# Editing a helical minibinder against Hcp

The binder covered a patch of strands and neighbouring loops on Hcp, the tube protein of the bacterial type VI secretion system. Aromatic and small side chains lay at the centre of this surface, with more polar residues around them. The binder, a 79-residue miniprotein, met it mainly through its second and third helices. Every structure and binding effect described here was predicted by computation, and none was measured.

Target sequence: MAYQFYVSIKGTKQGMFRGESLREQYKDKIPGLRFAYEVKSPRDVASGLASGKHQHSFVAMTKQWGAATPQIFQACVTNELLPSVLFEFMHTSPEGVEEVYHTVKLTNASIAGIRQHIGDVDATAPAGQIDPNELETISFAFQTIEIENRTGKTAASDNWSAGRG

Starting binder sequence: GIEELFGRFMAYVRRLAEESDDPDVVHDARYALAMMRAMAEQVGPEEKAEFMREAIDRLMDLYPQYRRELRQFMREVNQ

This is the structural model for those sequences.
């Protein structure tokens, strides 16, 4: 299974977090398995017009345990400020080259929570056919989010507290 | 000064996150609290004051039931 994105984390106390990828090309980066993020813009039911400030979810990612896991734990329990958290989403070009086509960058982020778990396995599955995935889900709060689609050459940004009207 | 005010505002926001029945208030309070905890020992008073103004302004706009208390915080941060 190919990873769909890589993460680079910079902390004020720990600097750049250790890479976890076995691929030389990405050795300084953290592979990610799942990404989740939502922003809601409430609407007035009667008019259909914007009726309040939008609300950003925490950005959540899931990864396997690795070299950055103790650093992520320390950042969470010490409330380390993260000046940069960069998500780079990969696709394979028509020429067969793996490249970044889309990015999400969090500025002045904080780890709001960590949940570590071994993935669910079917208890009836034969031994040796299930690899337990030691996983963690990490939630980030942020001051600023920037989204770029390199293929479409478009970008947008927002601040957590924005949404006056 | 600003450091004492930041601590008081963080305690107020934590209380909102813990006690409010409104899930939108809880979410915004938890979000602000996560940011303030990260800022507490990492940024100076000017950045703290700016964040407080942004957070207070958002909360006053969205949640009229807290406006009196939040207006007092806003007045203090602007002294």
């Amino acid at each position: 299974m190919a990873y769909q994105f890589y993460v680079s984390i910079k902390g004020t106390k720990q600097g750049m977090f250790r890479g976890e990828s076995l691929r030389e090309q990405y050795k300084d980066k953290i592979p990610g398995l799942r990404f989740a993020y939502e922003v809601k813009s409430p609407r007035d039911v009667a008019s259909g017009l914007a009726s309040g400030k939008h609300q950003h979810s925490f950005v959540a990612m899931t990864k396997q345990w690795g070299a950055a896991t103790p650093q992520i734990f320390q950042a969470c329990v010490t409330n380390e400020l993260l000046p940069s958290v960069l998500f780079e989403f990969m696709h394979t070009s028509p020429e067969g080259v793996e490249e970044v086509y889309h990015t999400v960058k969090l500025t002045n982020a904080s780890i709001a929570g960590i949940r570590q778990h071994i993935g669910d396995v079917d208890a009836t599955a034969p031994a040796g056919q299930i690899d337990p995935n030691e996983l963690e889900t990490i939630s980030f709060a942020f001051q600023t989010i920037e989204i770029e689609n390199r293929t479409g050459k478009t970008a947008a940004s927002d601040n957590w507290s924005a949404g006056r009207g | 000064g600003i450091e004492e005010l930041f601590g008081r505002f963080m305690a107020y926001v934590r209380r909102l996150a813990e006690e409010s029945d409104d899930p939108d208030v809880v979410h915004d309070a938890r979000y602000a609290l996560a940011m303030m905890r990260a800022m507490a020992e990492q940024v100076g008073p000017e950045e703290k004051a700016e964040f407080m103004r942004e957070a207070i302004d958002r909360l006053m706009d969205l949640y009229p039931q807290y406006r009196r208390e939040l207006r007092q915080f806003m007045r203090e941060v602007n002294q």

Each design was made by editing the reference, meaning the best design up to that point, and was then compared with it. The starting binder was the first reference. Edited positions always belong to the binder.

## E to K at position 54

Changing E to K at position 54, in helix 3, was predicted to reduce binding greatly. The glutamate had formed a hydrogen bond with target S161, whereas the lysine design could not be placed reliably on the target. Lysine cannot accept that bond, and its positive charge may have been unwelcome near target K53.

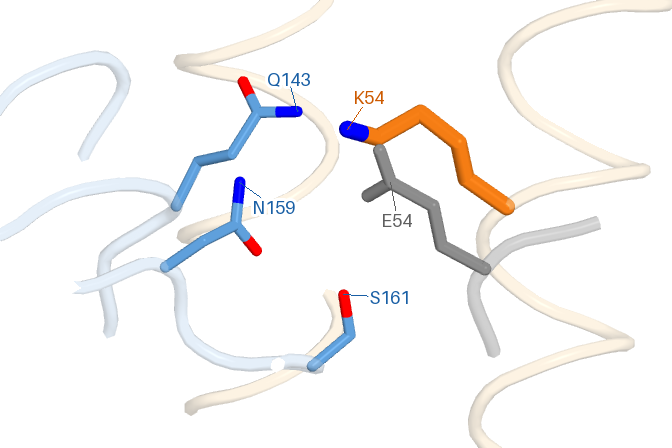
E to K at position 54, laid onto the reference pose near target Q143, N159 and S161, with the old side chain gray, the new one orange and target residues blue. The close-ups each come from a single predicted structure, whose polar contacts are dashed; the text follows the consensus of the predictions, so the two can differ.

## A to F at position 32

The design with A to F at position 32, in helix 2, ranked lower than the reference. Both side chains rested against target W160, but contacts shifted around the phenylalanine: binder E54 lost its bond to target S161 and met W160, while binder A34 reached target A112. The ring was perhaps too bulky for a space that a methyl group had suited.

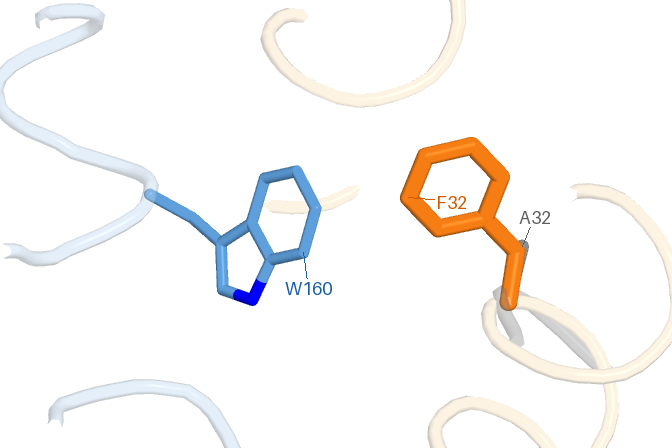
A to F at position 32, beside target W160.

## D to T at position 24 and A to I at position 32

Together, D to T at position 24 and A to I at position 32 reduced predicted binding. In helix 2 of the reference, D24 only grazed target Q55, and A32 lay against target W160. The edited design had no dependable pose. Crowding at position 32 would agree with the phenylalanine result, although the two edits could not be separated.

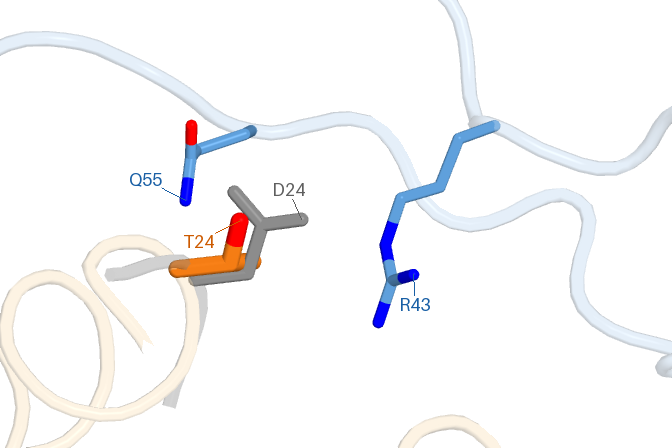
D to T at position 24, with target R43 and Q55.

## D to N at position 28

Predicted binding was essentially unchanged by D to N at position 28, in helix 2. The aspartate's hydrogen bond to target Q55 gave way to a glancing contact. Among other shifts, binder E54 exchanged its bond to target S161 for a salt bridge with target K53. Either the lost bonds mattered little individually or the new contacts offset them, and the reference was retained.

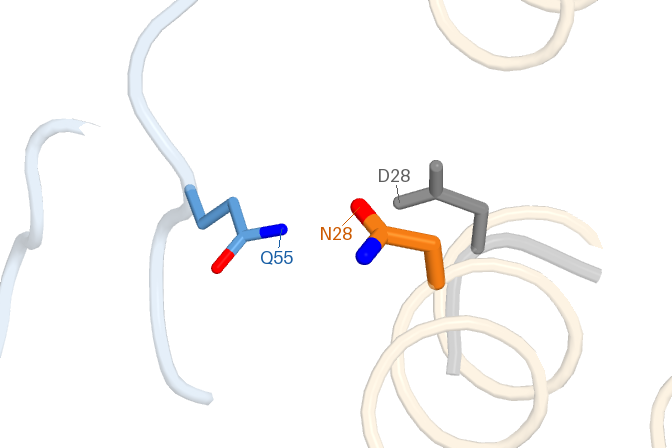
D to N at position 28, next to target Q55.

## R to K at position 37

With R to K at position 37, in helix 2, the design ranked level with the reference, which stayed in place. Lysine lay against target N79 as arginine had, preserving a long, positively charged side chain. Binder Q42 also gained contact with target E80 and hydrogen bonds to the backbone of target N79 and L81, without evident benefit.

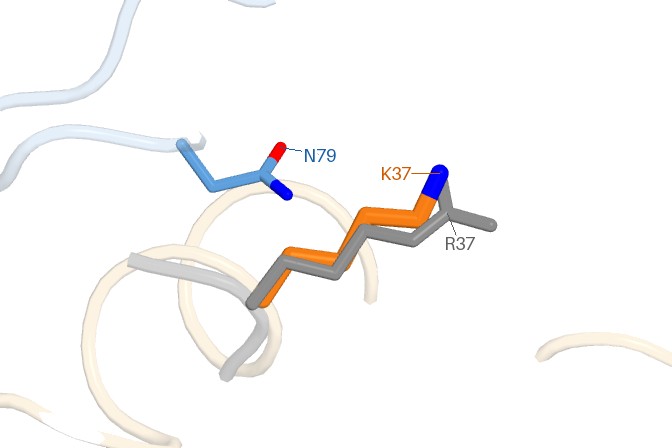
R to K at position 37, alongside target N79.

## R to E at position 30

R to E at position 30, in helix 2, left predicted binding about the same and was not carried forward. Both residues merely brushed target F58, which probably explained why reversing the charge was tolerated. Binder D61 also lost contact with target K53.

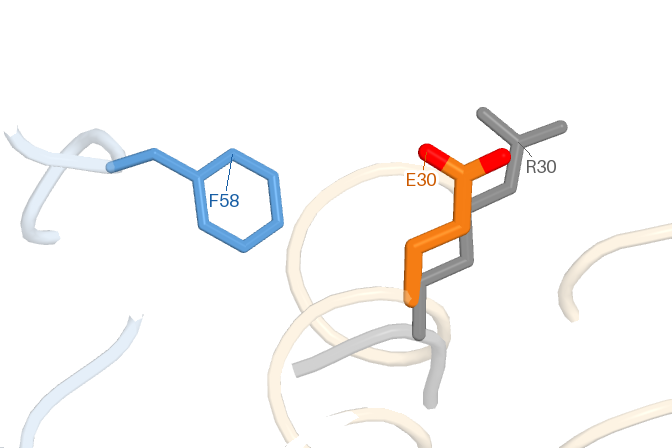
R to E at position 30, near target F58.

## R to H at position 37 and D to Y at position 61

The combination of R to H at position 37 and D to Y at position 61 scored below the reference. Histidine still touched target N79, and the tyrosine, in helix 3, added target G52 to the existing contact with K53. Binder Q42 made the same extra contacts seen with lysine at position 37. Removing a negative charge beside target K53 may have been costly, but neither edit was tested alone.

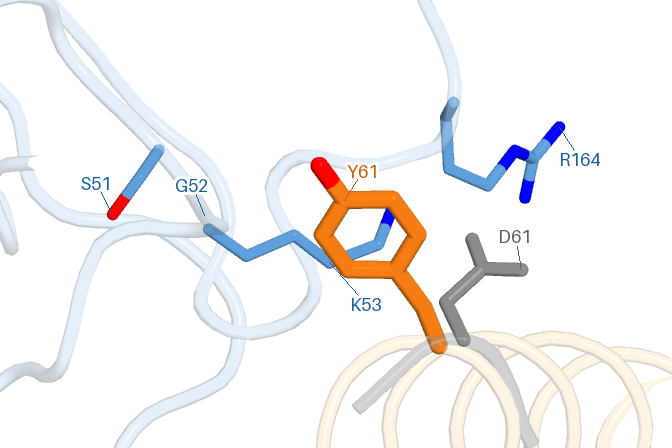
D to Y at position 61, among target S51, G52, K53 and R164.

## H to Q at position 27

H to Q at position 27, in helix 2, was expected to reduce affinity. Glutamine preserved the hydrogen bond to the backbone of target H56 but lost the histidine's packing against target Q55, S57 and F58. This suggested that the flat ring contributed through its shape as well as its polarity.

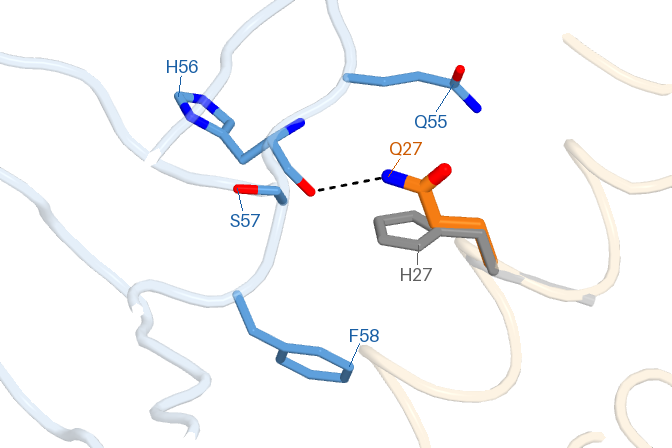
H to Q at position 27, with target Q55, H56, S57 and F58.

## A to F at position 38

After A to F at position 38, in helix 2, the design ranked far lower. Alanine had sat against target L81, and with phenylalanine no credible pose was found. The helix probably passed too close to the target here to admit an aromatic ring.

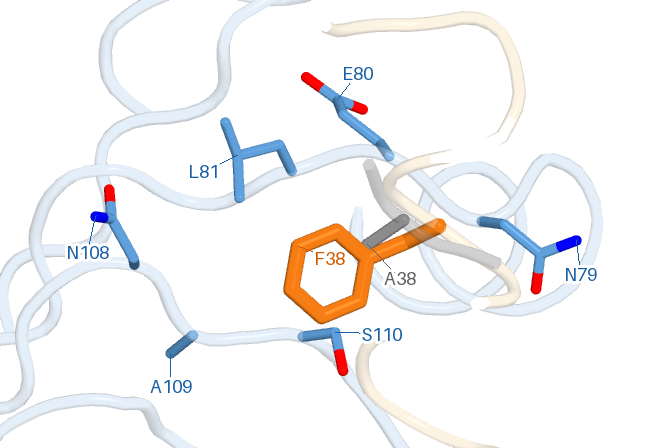
A to F at position 38, facing target N79, E80, L81 and N108 to S110.

## A to V at position 34

The design carrying A to V at position 34, in helix 2, was predicted to bind more tightly and became the reference. Alanine had contributed a backbone hydrogen bond to target S110, whereas valine packed against target A112 and A141. Those small residues apparently left room for a branched hydrophobic group. The extra contacts of binder Q42 reappeared, but having already accompanied both a level and a lower ranking, they were a less likely explanation.

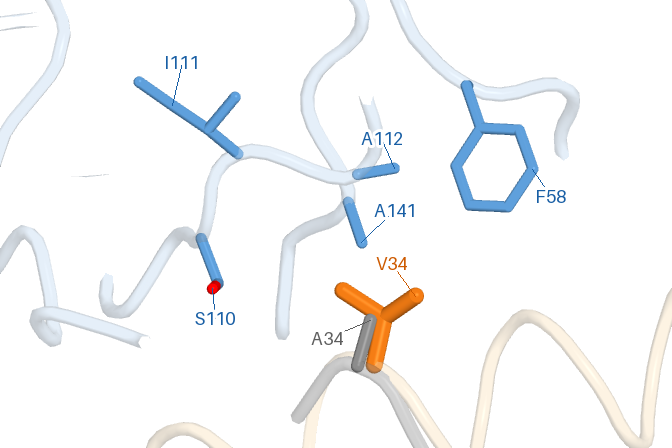
A to V at position 34, with target F58, S110, I111, A112 and A141.

## L to D at position 62

Predicted binding was reduced by L to D at position 62, in helix 3. Aspartate still touched target K53 but formed no salt bridge, and neighbouring binder D61 lost its contact with that lysine. Leucine may have better suited the hydrocarbon stem of the lysine side chain, so an opposite charge alone was no advantage.

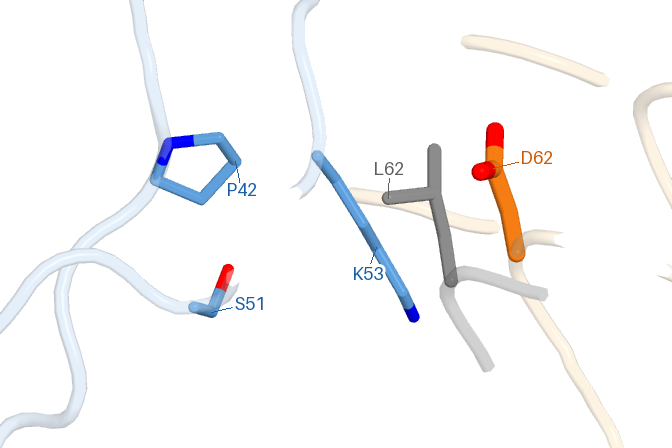
L to D at position 62, near target P42, S51 and K53.

## D to I at position 22 and Y to F at position 31

A design combining D to I at position 22 with Y to F at position 31 scored far below the reference and had no trustworthy pose. Binder D22, in a loop, had made no consistent target contact. Binder Y31, in helix 2, had nestled among target F58, A141, F142 and W160 and formed a hydrogen bond to the F142 backbone. Loss of its hydroxyl was a plausible cause, though the loop edit could also have disturbed the binder.

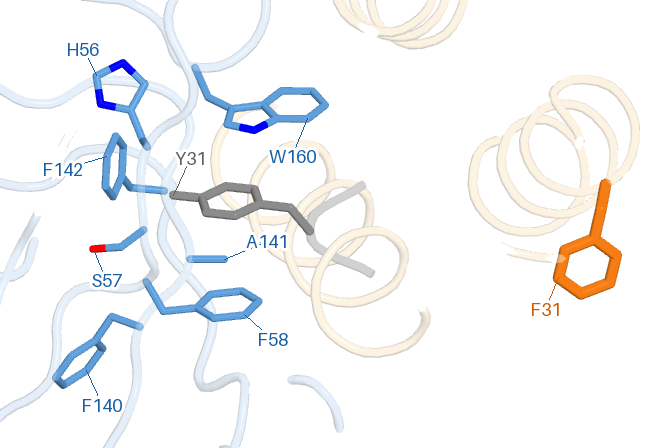
Y to F at position 31, laid onto the reference pose near target F58, A141, F142 and W160.

## Y to L at position 31

On its own, Y to L at position 31 was expected to reduce affinity sharply. No reliable pose remained to show whether leucine could make any of the tyrosine's contacts. Leucine offers neither a flat ring nor a hydrogen-bonding group, so hydrophobicity alone seemed insufficient for this pocket.

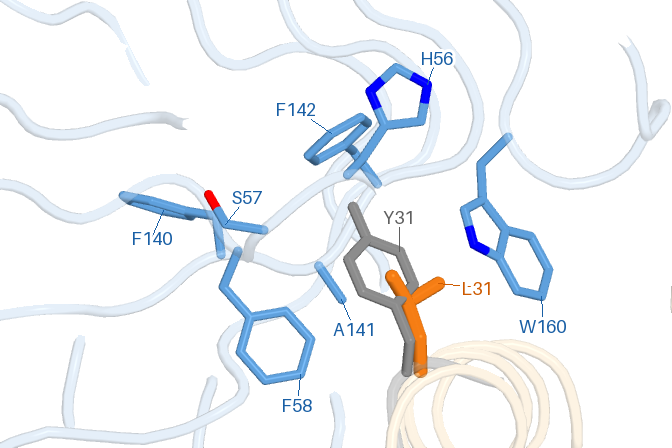
Y to L at position 31, surrounded by target F58, A141, F142 and W160.

## H to R at position 27

With H to R at position 27, the binder was predicted to bind more weakly. Arginine kept contact with target Q55 but lost the packing against F58 and the bond to the H56 backbone. Binder D24 and D28 also lost their hydrogen bonds to target Q55, and new contacts from binder E54 to target Q143 and S161 did not compensate. As with glutamine, a flexible chain seemed a poor substitute for the compact ring.

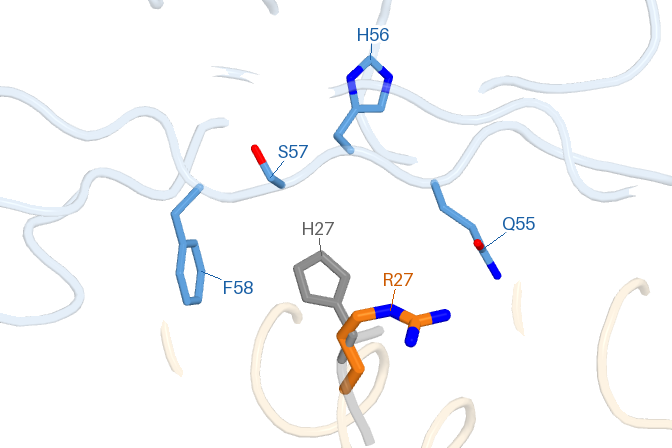
H to R at position 27, beside target Q55, H56, S57 and F58.

## Y to H at position 31

Y to H at position 31 improved predicted binding, and this design became the reference. Histidine retained the packing against target F58, A141, F142 and W160, along with the hydrogen bond to the F142 backbone. Binder R30 also settled against target F58. The smaller polar ring may have fitted more comfortably, although such similar contacts did not fully explain the gain.

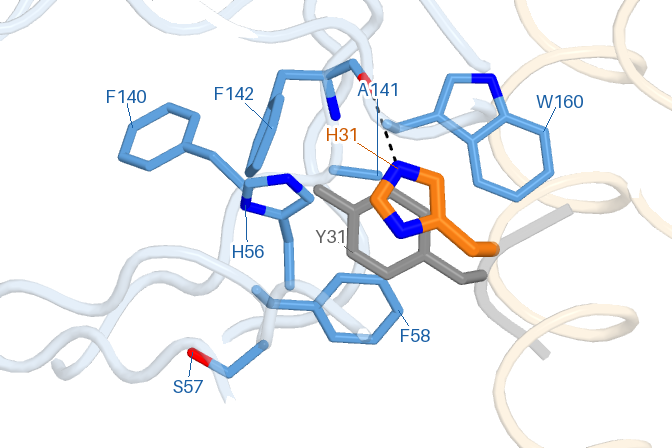
Y to H at position 31, amid target F58, A141, F142 and W160.

## D to E at position 57 and V to L at position 77

The design with D to E at position 57 and V to L at position 77 ranked higher, and both edits were carried forward. Neither position, in helices 3 and 4 respectively, touched the target consistently before or after, so contacts did not explain the result. Glutamate and leucine generally favour helices more than aspartate and valine do, and either or both might have steadied the fold.

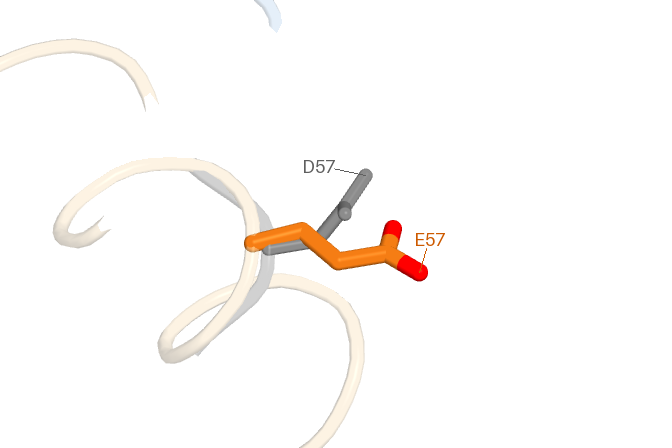
D to E at position 57, with no target residue close enough to be drawn.

## H to V at position 31

H to V at position 31 scored below the reference. Valine still touched target F58 and W160 but lost the contacts with A141 and F142, including the backbone hydrogen bond. Binder A32 no longer packed against target W160, and binder R58 moved a hydrogen bond from the backbone of target S161 to that of W160. The result again pointed to a preference for a polar ring, though it was unclear why valine allowed a pose when leucine had not.

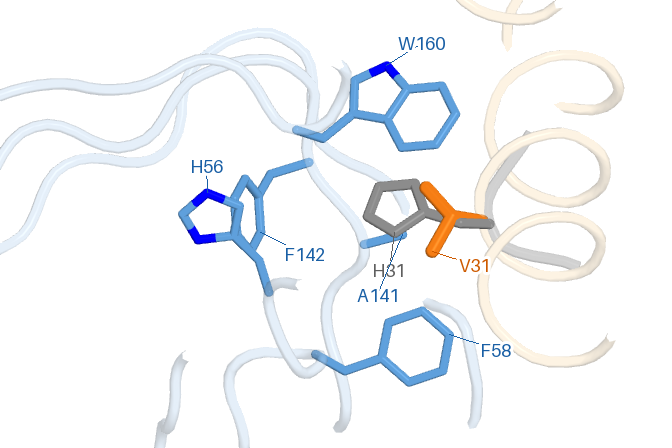
H to V at position 31, with target H56, F58, A141, F142 and W160.

## A to T at position 38 and Q to M at position 42

Predicted binding was greatly reduced by A to T at position 38 together with Q to M at position 42, and the complex could not be modelled with confidence. Binder A38 had rested on target L81, while Q42, in the following loop, had formed a hydrogen bond to target T12 and packed against K13 and L81. Threonine may have crowded the helix, and methionine lacks glutamine's hydrogen-bonding amide. Either edit could have been responsible.

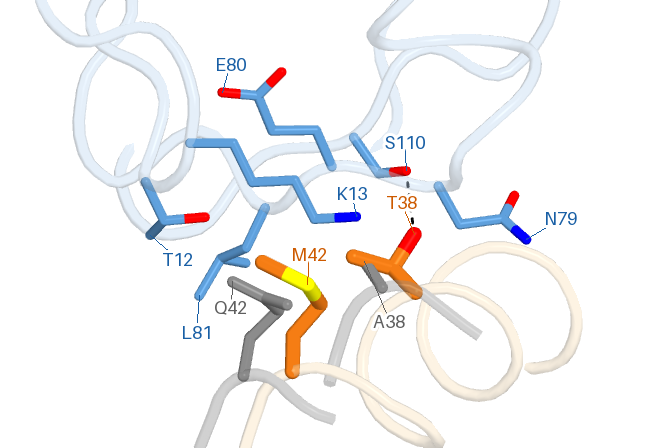
Q to M at position 42 and A to T at position 38, near target T12, K13, N79, E80, L81 and S110.

## The final design and the target's preferences

The best design carried A to V at position 34, Y to H at position 31, D to E at position 57 and V to L at position 77. It ranked far higher than the starting binder, and its interface was predicted with confidence.

Final binder sequence: GIEELFGRFMAYVRRLAEESDDPDVVHDARHALVMMRAMAEQVGPEEKAEFMREAIERLMDLYPQYRRELRQFMRELNQ

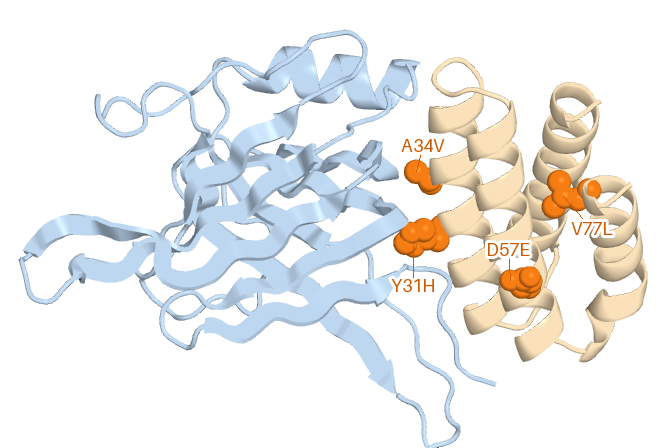
The final complex, with the target pale blue, the binder pale orange and side chains that differ from the start shown as orange spheres.

Helix 2 carried most of the interface. At position 31, the predictions favoured a polar ring, histidine above tyrosine, that packed among target F58, A141, F142 and W160 while bonding to the F142 backbone. They favoured histidine at position 27, against the target's Q55 to S57 loop, and valine over alanine at position 34, against target S110, A112 and A141. Alanine was preferred at positions 32 and 38, facing target W160 and L81. Binder M35 packed against target N108, A109, A141 and F142, but was never varied.

Around this centre, the favoured design kept glutamine at position 42 for target T12, glutamate at position 54, now bonded to target Q143, and leucine at position 62 against target K53. Binder R58, also never varied, lay against target W160 and bonded to the nearby backbone. Positions 28, 30 and 37 tolerated the single edits tried.

The predictions argued against aliphatic residues at position 31, long flexible ones at 27, added bulk at 32 or 38, lysine at 54 and aspartate at 62. Overall, they favoured compact side chains that fitted the surface closely and preserved hydrogen bonds to the target's exposed backbone.